Designing a nanobody against a nucleotidyl transferase domain protein

The target is a polymerase nucleotidyl transferase domain-containing protein from an Anaerolineae bacterium.

Target sequence: MARLTLLELIAEVQAFLRRLGATEAILFGSRARGEELLNSDVDLVIISPNFAGRTFPERLRLLQEQWTLPLFLEGLPYTPEEIEELRHSRGIVARALEEGIHIHCGCVYGEQIVRALRPEELP

Starting nanobody, numbered sequentially rather than by an antibody scheme: QVQLQESGGGLVQAGGSLRLSCAVSGSSISDSNFDWYRQAPGKQRELVASLNSDDYTYYADSVKGRFTITRDNAKNTVYLQMNSLKPEDTAVYYCHALIPTRDSDRPYKTYWGQGTQVTVSS

Co-folded model of the target and the binder:
């Protein structure tokens, strides 16, 4: 794939979230700022309650199993509870939450993970 | 700067063996987790084997009993011994490291090697 637009990347991230069973991601870094090189990594914070009880390496492996783009994923997989603690820190996650692009899969967690967006739910 | 350098790939006959190496520079490997992934043309990248910092291992069902992941901390190198190779093992093999950081909200940083080609002829 020679080049992805931001909108194409967002759509691929939404599909990734559905396969993973996660509801939200925050795109940050160069691709969120429009400063990316052709081969720049994709930087994502991924939020799911399903990460609870899993170690960070286990979570990273779950991301890699579902990631299909030829670009490398630099993922930060956290539970909603962990995000609320990190939101008030001075770290990379807090900055991503403030400055990044928030991507929602269009699914309501705990109801139907694979539910497709209705046309009126699209921008 | 952390860098991963794979080597040991090549052409081998079915039933043969290869040992892949992943030499790590810029960090000690003793507290790190490592994976080997592979990707065949037109297929998704798949996890083949994992080695945790406590030496616990995982293998994909397709390679169990044939592949062994090990490490040598003195040489700062991770290995994948591949025995009883089959044509379906043909792929580019990637070393993947999860190296601890001191940053509480990025407890591991990931690194990839450039890959090494393994081709198994029938």
């Amino acid at each position: 794939m020679a080049r992805l637009t931001l909108l194409e990347l967002i759509a691929e991230v939404q599909a990734f979230l559905r396969r993973l069973g996660a509801t939200e991601a925050i795109l940050f870094g160069s691709r969120a700022r429009g400063e990316e090189l052709l081969n720049s990594d994709v930087d994502l914070v991924i939020i799911s309650p399903n990460f609870a009880g899993r170690t960070f390496p286990e979570r990273l492996r779950l991301l890699q199993e579902q990631w299909t783009l030829p670009l490398f994923l630099e993922g930060l997989p956290y539970t909603p509870e962990e995000i609320e603690e990190l939101r008030h820190s001075r770290g990379i996650v807090a900055r991503a939450l403030e400055e990044g692009i928030h991507i929602h899969c269009g699914c309501v967690y705990g109801e139907q993970i694979v539910r497709a967006l209705r046309p009126e739910e699209l921008p | 700067q952390v860098q991963l350098q794979e080597s040991g790939g090549g052409l081998v006959q079915a039933g043969g063996s290869l040992r892949l190496s992943c030499a790590v520079s810029g960090s000690s490997i003793s507290d790190s987790n490592f994976d080997w992934y592979r990707q065949a043309p037109g297929k998704q990248r798949e996890l083949v084997a994992s080695l945790n910092s406590d030496d616990y291992t995982y293998y994909a069902d397709s390679v169990k009993g044939r592949f062994t992941i090990t490490r040598d901390n003195a040489k700062n190198t991770v290995y994948l011994q591949m025995n009883s190779l089959k044509p379906e093992d043909t792929a580019v093999y990637y070393c993947h490291a999860l190296i601890p950081t001191r940053d509480s909200d990025r407890p591991y940083k990931t690194y990839w090697g450039q890959g090494t080609q393994v081709t198994v002829s029938s």

Nothing here is measured in a lab: the structures are predicted, and each effect is judged from the modelled interface.

The first mutant combines Asp35→Ser in the binder's CDR1 with Pro107→Leu in its CDR3, and is expected to be a much weaker binder than the starting design. Originally, Asp35 forms a salt bridge with target Arg61, and Pro107 rests against target Phe56. The mutant cannot be placed reliably on the target, so its contacts are unknown. Losing the charge pair or the proline's rigidity could each matter. The starting design remains the current lead.

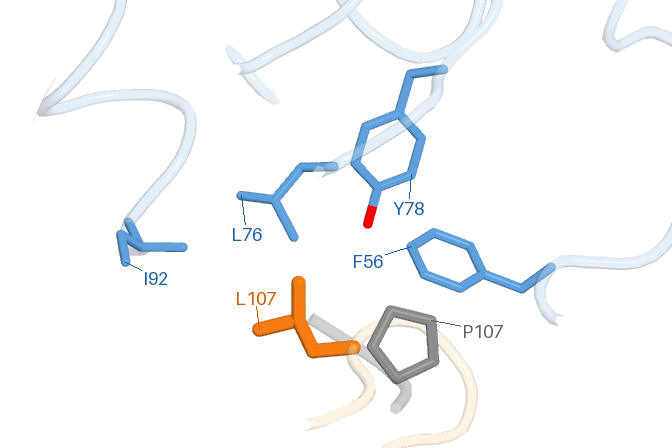
Pro107→Leu is overlaid on the earlier pose near target Phe56, Leu76, Tyr78 and Ile92, with the old side chain gray, the new one orange and target residues blue. The close-ups each come from a single predicted structure, whose polar contacts are dashed; some don't hold up in repeat predictions, and the text doesn't count them.

Asn33→Glu, in CDR1, is predicted to be strongly beneficial. Asn33 lies against Pro57 in a target helix. Glutamate keeps that contact and adds a salt bridge to target Arg61, while binder Asn52 loses its hydrogen bond to the same arginine. The longer, negatively charged side chain apparently more than repays that loss by giving Arg61 a second acidic partner. Glu33 is carried forward in the current lead.

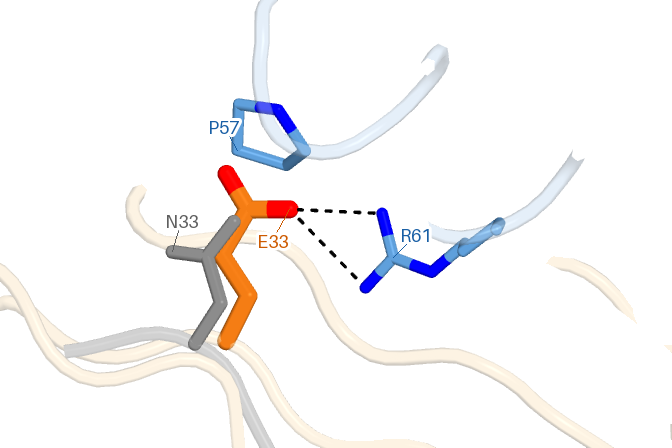
Asn33→Glu is shown with target Pro57 and Arg61.

With Asp105→Thr in CDR3, the nanobody is expected to be a weaker binder than the current lead. Asp105 sits against target Gly91 and Val93 and hydrogen bonds to the target backbone at Ile92 and Val93. Threonine loses these contacts, keeping only a bond from its own backbone to target Tyr78. A carboxylate is well suited to accepting bonds from backbone amides, and a shorter, neutral side chain probably cannot stand in for it. Asp105 stays.

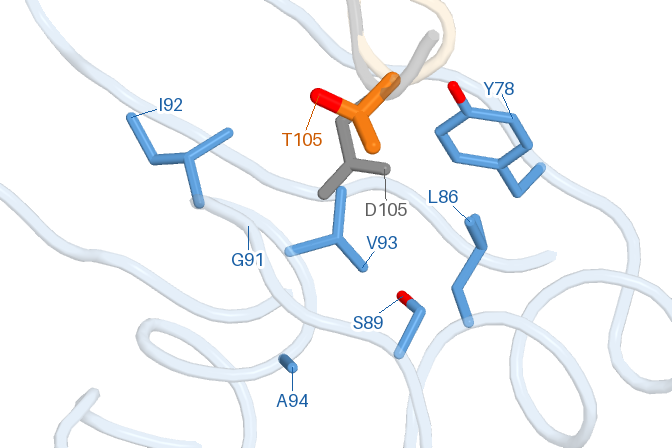
Asp105→Thr appears among target residues including Tyr78, Gly91, Ile92 and Val93.

His96→Trp, at the base of CDR3, is predicted to be beneficial. Histidine makes no consistent contact with the target, whereas tryptophan lies against the helical target residues Leu60, Arg61 and Gln64. Its larger ring likely spans a gap, covering the leucine and the nonpolar stems of the other two side chains. Trp96 joins Glu33 in the current lead.

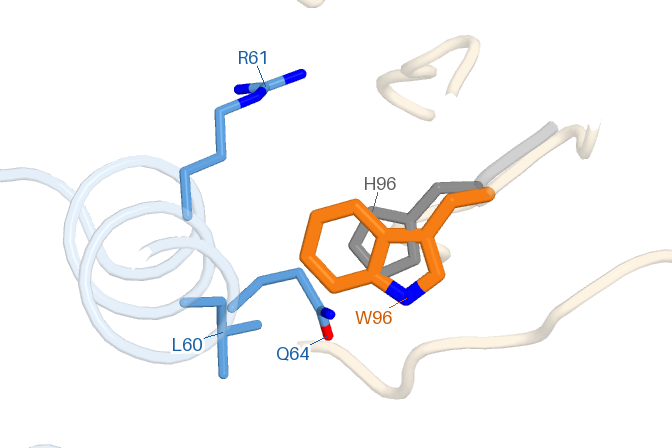
His96→Trp is shown beside target Leu60, Arg61 and Gln64.

Pairing Asp105→Leu with Pro107→Leu in CDR3 is predicted to be strongly deleterious. No dependable arrangement of the complex emerges, so only the old contacts can guide us. A leucine side chain cannot make the aspartate's hydrogen bonds to target Ile92 and Val93, and the proline ring next to target Phe56 is gone too. This mutant cannot separate the two costs, and neither substitution is kept.

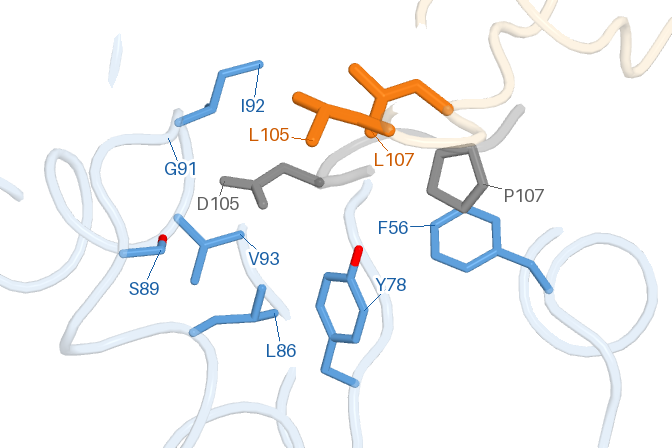
Asp105→Leu and Pro107→Leu are overlaid on the earlier pose near target Phe56, Tyr78, Ile92 and Val93.

Pro107→Leu alone gives what is expected to be a far weaker binder, and the current lead stands. Again the model finds no convincing placement. Leucine is hydrophobic and could in principle cover target Phe56, so proline probably contributes through its compact shape or its restraint of the CDR3 backbone. This substitution could be enough to explain both earlier double mutants, which therefore say little about Ser35 or Leu105 in the binder.

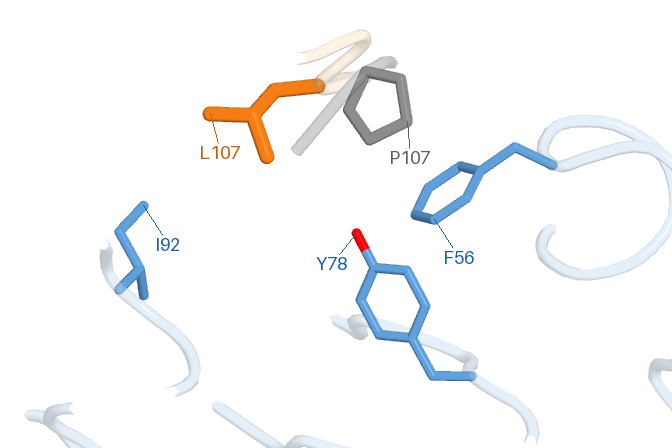
Pro107→Leu is overlaid on the earlier pose beside target Phe56, Tyr78 and Ile92.

In CDR2, Leu51→Arg is predicted to be highly deleterious. Both side chains only graze target Arg61. Elsewhere, binder Lys109 gains a salt bridge to target Glu74 and binder Thr110 settles against target Leu60, so the contacts do not explain the loss. The new charge may disturb the nanobody's own packing or repel Arg61. Leu51 is retained.

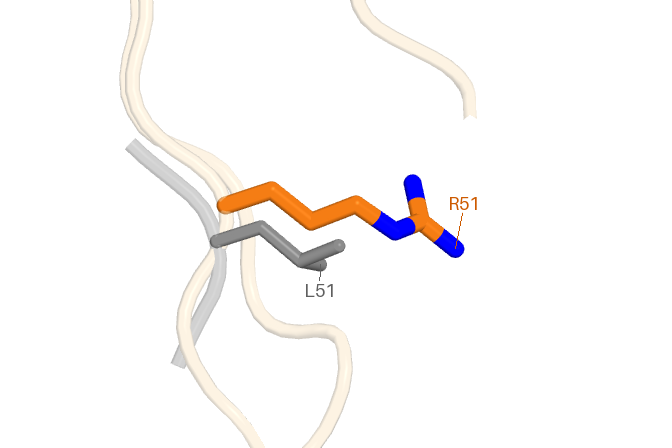
Leu51→Arg is shown with no target residue close enough to draw.

The mutant carrying Leu51→Val in CDR2 and Thr110→Tyr in CDR3 is expected to be a much weaker binder. Valine loses the marginal contact with target Arg61. Where Thr110 only brushes target Leu60, tyrosine lies against target Leu60 and Phe72 and hydrogen bonds to the backbone of Leu73. Binder Lys109 again pairs with target Glu74. These added contacts leave the result unexplained, and either substitution could be responsible. Both are dropped.

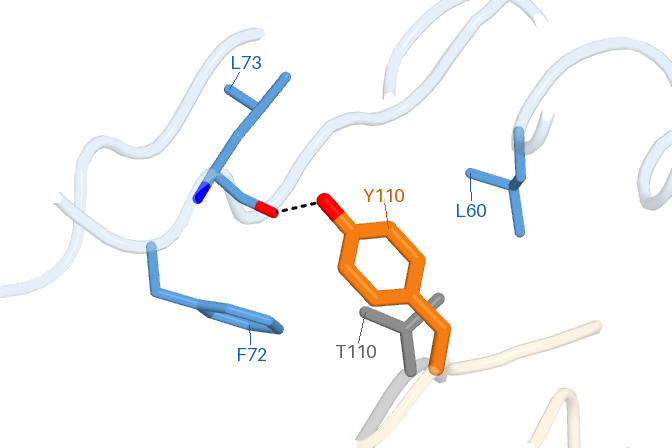
Thr110→Tyr is shown with target Leu60, Phe72 and Leu73.

Leu51→Gln together with Pro107→Val is predicted to be severely deleterious. The modelled complex is too uncertain to show what replaces the leucine's faint contact with target Arg61 or the proline's contact with target Phe56. The result fits the sensitivity already seen at both binder positions, without showing which matters more here. The current lead is unchanged.

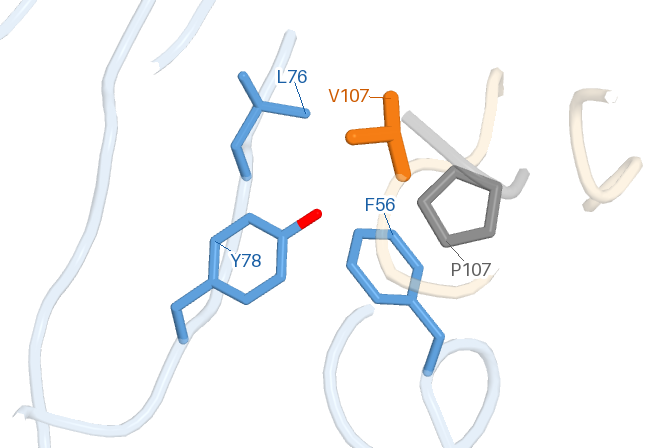
Pro107→Val is overlaid on the earlier pose near target Phe56, Leu76 and Tyr78.

Two CDR3 substitutions, Leu98→Ile and Ser104→Arg, yield a nanobody that is expected to be a stronger binder. Leu98 contacts target Pro57 and Leu60. Isoleucine, which branches closer to the backbone, contacts Pro57 and Arg61, while binder Thr110 takes up the packing against Leu60. Ser104 only skims target Tyr78, and arginine adds similarly light contacts with target Leu86 and Ser89. A better fit along the helix is plausible, but neither substitution can be credited alone. Both enter the current lead.

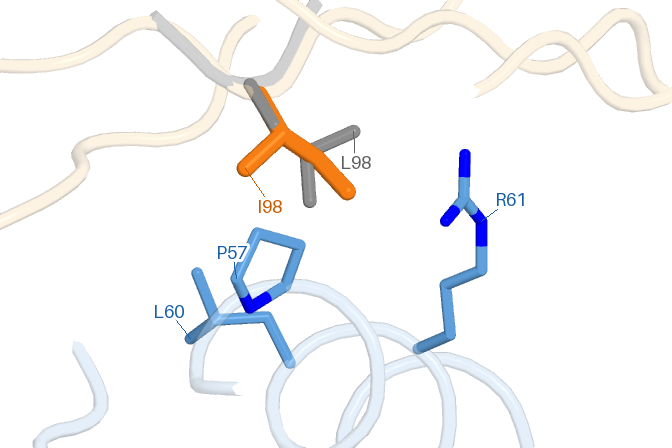
Leu98→Ile is shown beside target Pro57, Leu60 and Arg61.

Combining the reversal Ile98→Leu with Arg106→Trp, also in CDR3, is predicted to be strongly deleterious. Leu98 touches target Pro57, Leu60 and Arg61, so it loses none of the isoleucine's partners. Arg106 forms a salt bridge with Glu74 and lies against Leu76, both on a target strand. Tryptophan spreads over target Phe28, Glu74, Leu76 and Ile92 but offers no countercharge. Covering an acid while removing its partner is a likely cost, although the reversal may contribute. Neither is adopted.

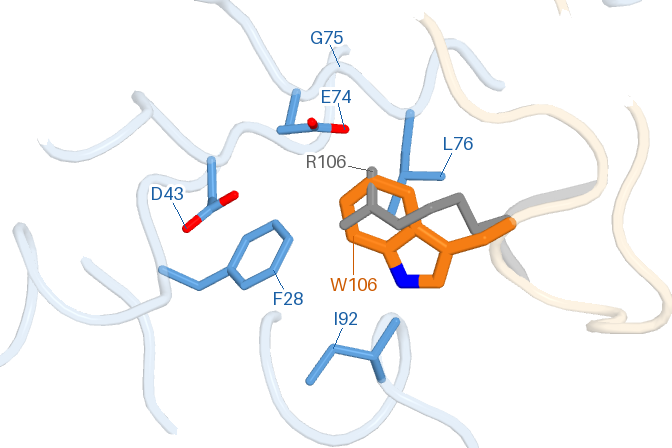
Arg106→Trp appears among target residues including Phe28, Glu74, Leu76 and Ile92.

Arg104→Tyr is predicted to be neutral. This CDR3 position trades glancing contacts with target Tyr78, Leu86 and Ser89 for firmer packing against Leu86. Since a charged and an aromatic side chain fare about equally, the positive charge is probably not essential here. The current lead keeps Arg104.

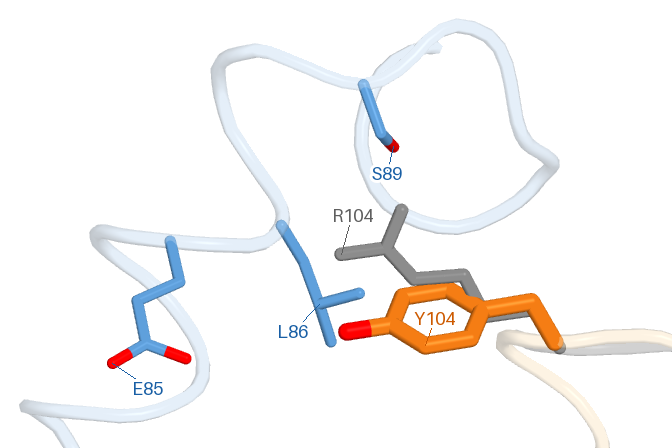
Arg104→Tyr is shown with target Glu85, Leu86 and Ser89.

With Asp35→Tyr in CDR1 and Asp105→Ile in CDR3, a much weaker binder is expected. The nanobody is modelled in a different position. Tyr35 meets target Leu86 instead of Arg61, and Ile105 leaves the site around target Val93 to lie against target Asn39 and Ser40, with a backbone-to-backbone hydrogen bond to Asp41. The shift suggests that one or both aspartates help set the binding orientation, and both stay in the current lead.

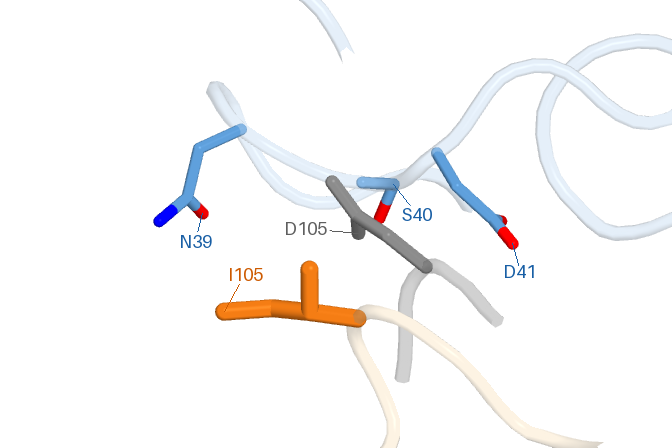
Asp105→Ile is shown near target Asn39, Ser40 and Asp41, with the old binder overlaid on the new pose.

The neighbouring CDR1 substitutions Phe34→Lys and Asp35→Thr are predicted to be highly deleterious together. Phe34 has only slight contact with target Arg61, while Asp35 forms a salt bridge with it. Neither replacement engages the target consistently, and binder Ile98 shifts from target Arg61 to Leu60. The lost charge pair probably hurts, and exchanging an aromatic residue for lysine may also unsettle the nanobody. The mutant is set aside.

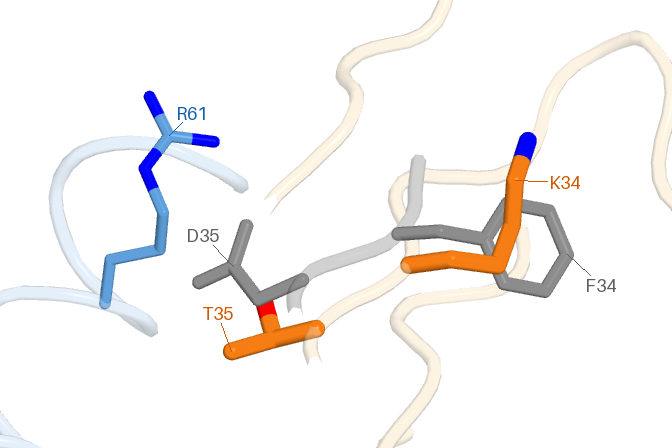
Phe34→Lys and Asp35→Thr are shown with target Arg61.

Tyr108→Leu, in CDR3, is expected to give a far weaker binder. Tyrosine lies against target Phe56 and Pro57, and with leucine there is no trustworthy model of the complex. Aromatic rings pack well against both phenylalanine and proline, so this site seems to need a broad, flat surface that leucine cannot supply. Tyr108 remains.

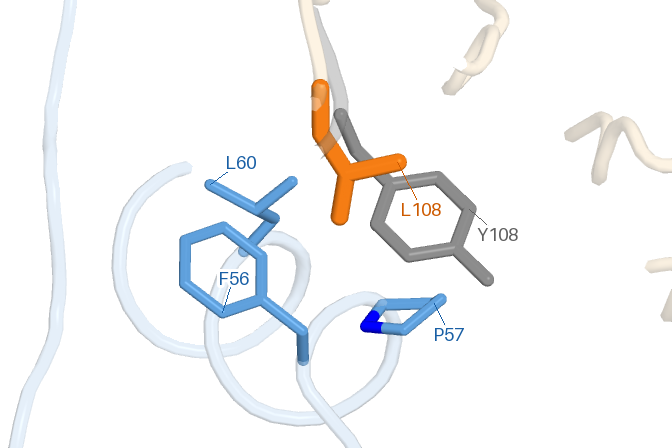
Tyr108→Leu is overlaid on the earlier pose near target Phe56, Pro57 and Leu60.

The CDR3 pair Trp96→His and Thr110→Gln is predicted to be deleterious. Histidine gives up the tryptophan's packing against target Leu60, Arg61 and Gln64, retaining only a light touch on Gln64. Gln110 keeps the threonine's contact with Leu60 and adds a hydrogen bond to Gln64. Given the earlier predicted gain from tryptophan alone, its removal is the likelier cause. The current lead holds.

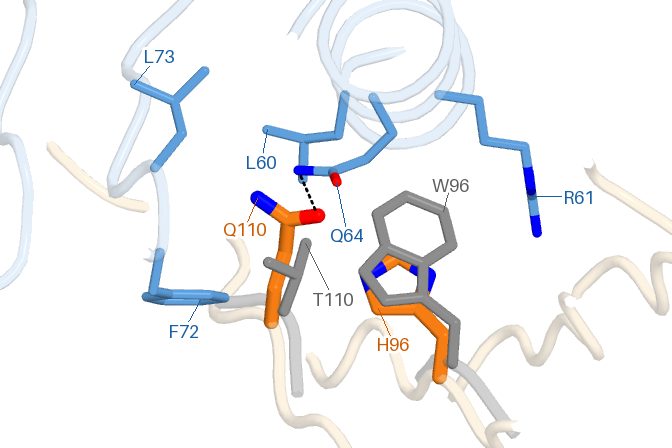
Trp96→His and Thr110→Gln are shown with target Leu60, Arg61, Gln64, Phe72 and Leu73.

The charge reversal Arg106→Asp is expected to produce a much weaker binder. It removes the CDR3 side chain that pairs with target Glu74 and reaches Leu76, and the mutant has no reliable placement. An aspartate would plausibly be repelled by target Glu74 and nearby Asp43. As with tryptophan, the result is consistent with a need for positive charge, and Arg106 is kept.

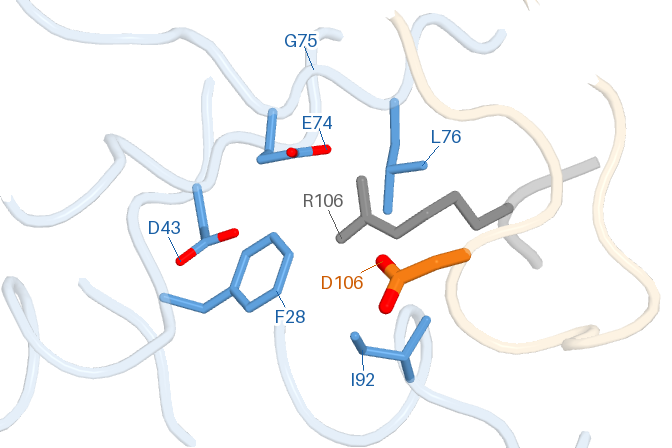
Arg106→Asp is overlaid on the earlier pose near target residues including Asp43, Glu74 and Leu76.

Asp35→Met, in CDR1, is predicted to be deleterious. Methionine still lies against target Arg61 but cannot form the salt bridge, and a new contact between binder Ile98 and target Leu60 does not make up the difference. Because nothing else is substituted, this is the clearest evidence that the charge of Asp35 matters. Methionine is not adopted.

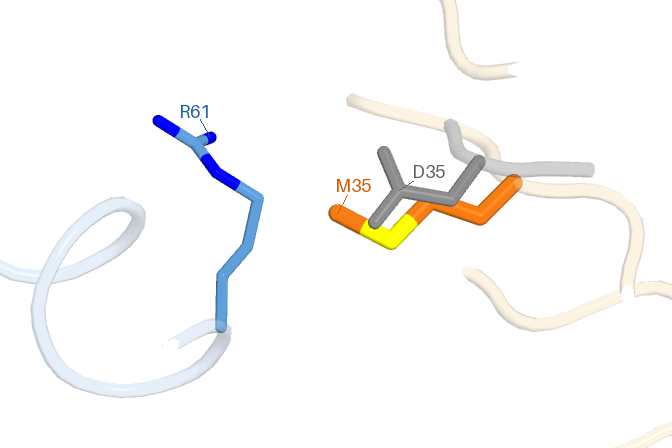
Asp35→Met is shown beside target Arg61.

The best design overall carries Asn33→Glu, His96→Trp, Leu98→Ile and Ser104→Arg. Its interface is modelled with confidence, and it is expected to be a much stronger binder than the starting nanobody.

Final sequence: QVQLQESGGGLVQAGGSLRLSCAVSGSSISDSEFDWYRQAPGKQRELVASLNSDDYTYYADSVKGRFTITRDNAKNTVYLQMNSLKPEDTAVYYCWAIIPTRDRDRPYKTYWGQGTQVTVSS

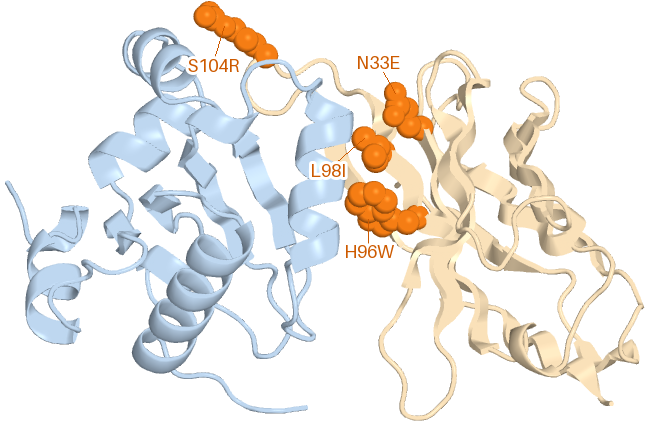
The whole final complex is shown with the target pale blue, the binder pale orange and the side chains that differ from the start as orange spheres.

Along the target's helical surface from Phe56 to Gln64, the predictions favor acidic partners combined with close nonpolar packing. Binder Glu33 and Asp35 both pair with target Arg61, and the large ring of binder Trp96 covers target Leu60, Arg61 and Gln64. An aliphatic residue at binder position 98 meets target Pro57, while a proline at 107 and an aromatic ring at 108 cover target Phe56. Beyond that helix, the predictions favor a long, positive side chain at binder position 106 for target Glu74, and an aspartate at 105 for the backbone of target Ile92 and Val93. Binder position 104 accepts arginine or tyrosine.

The predictions argue against removing the charges of binder Asp35, Asp105 or Arg106, and against replacing Pro107 or Tyr108. They also favor leaving binder Leu51 alone, even though it scarcely meets the target. Extra contacts are no guarantee of a predicted gain, especially when they come at the price of a salt bridge.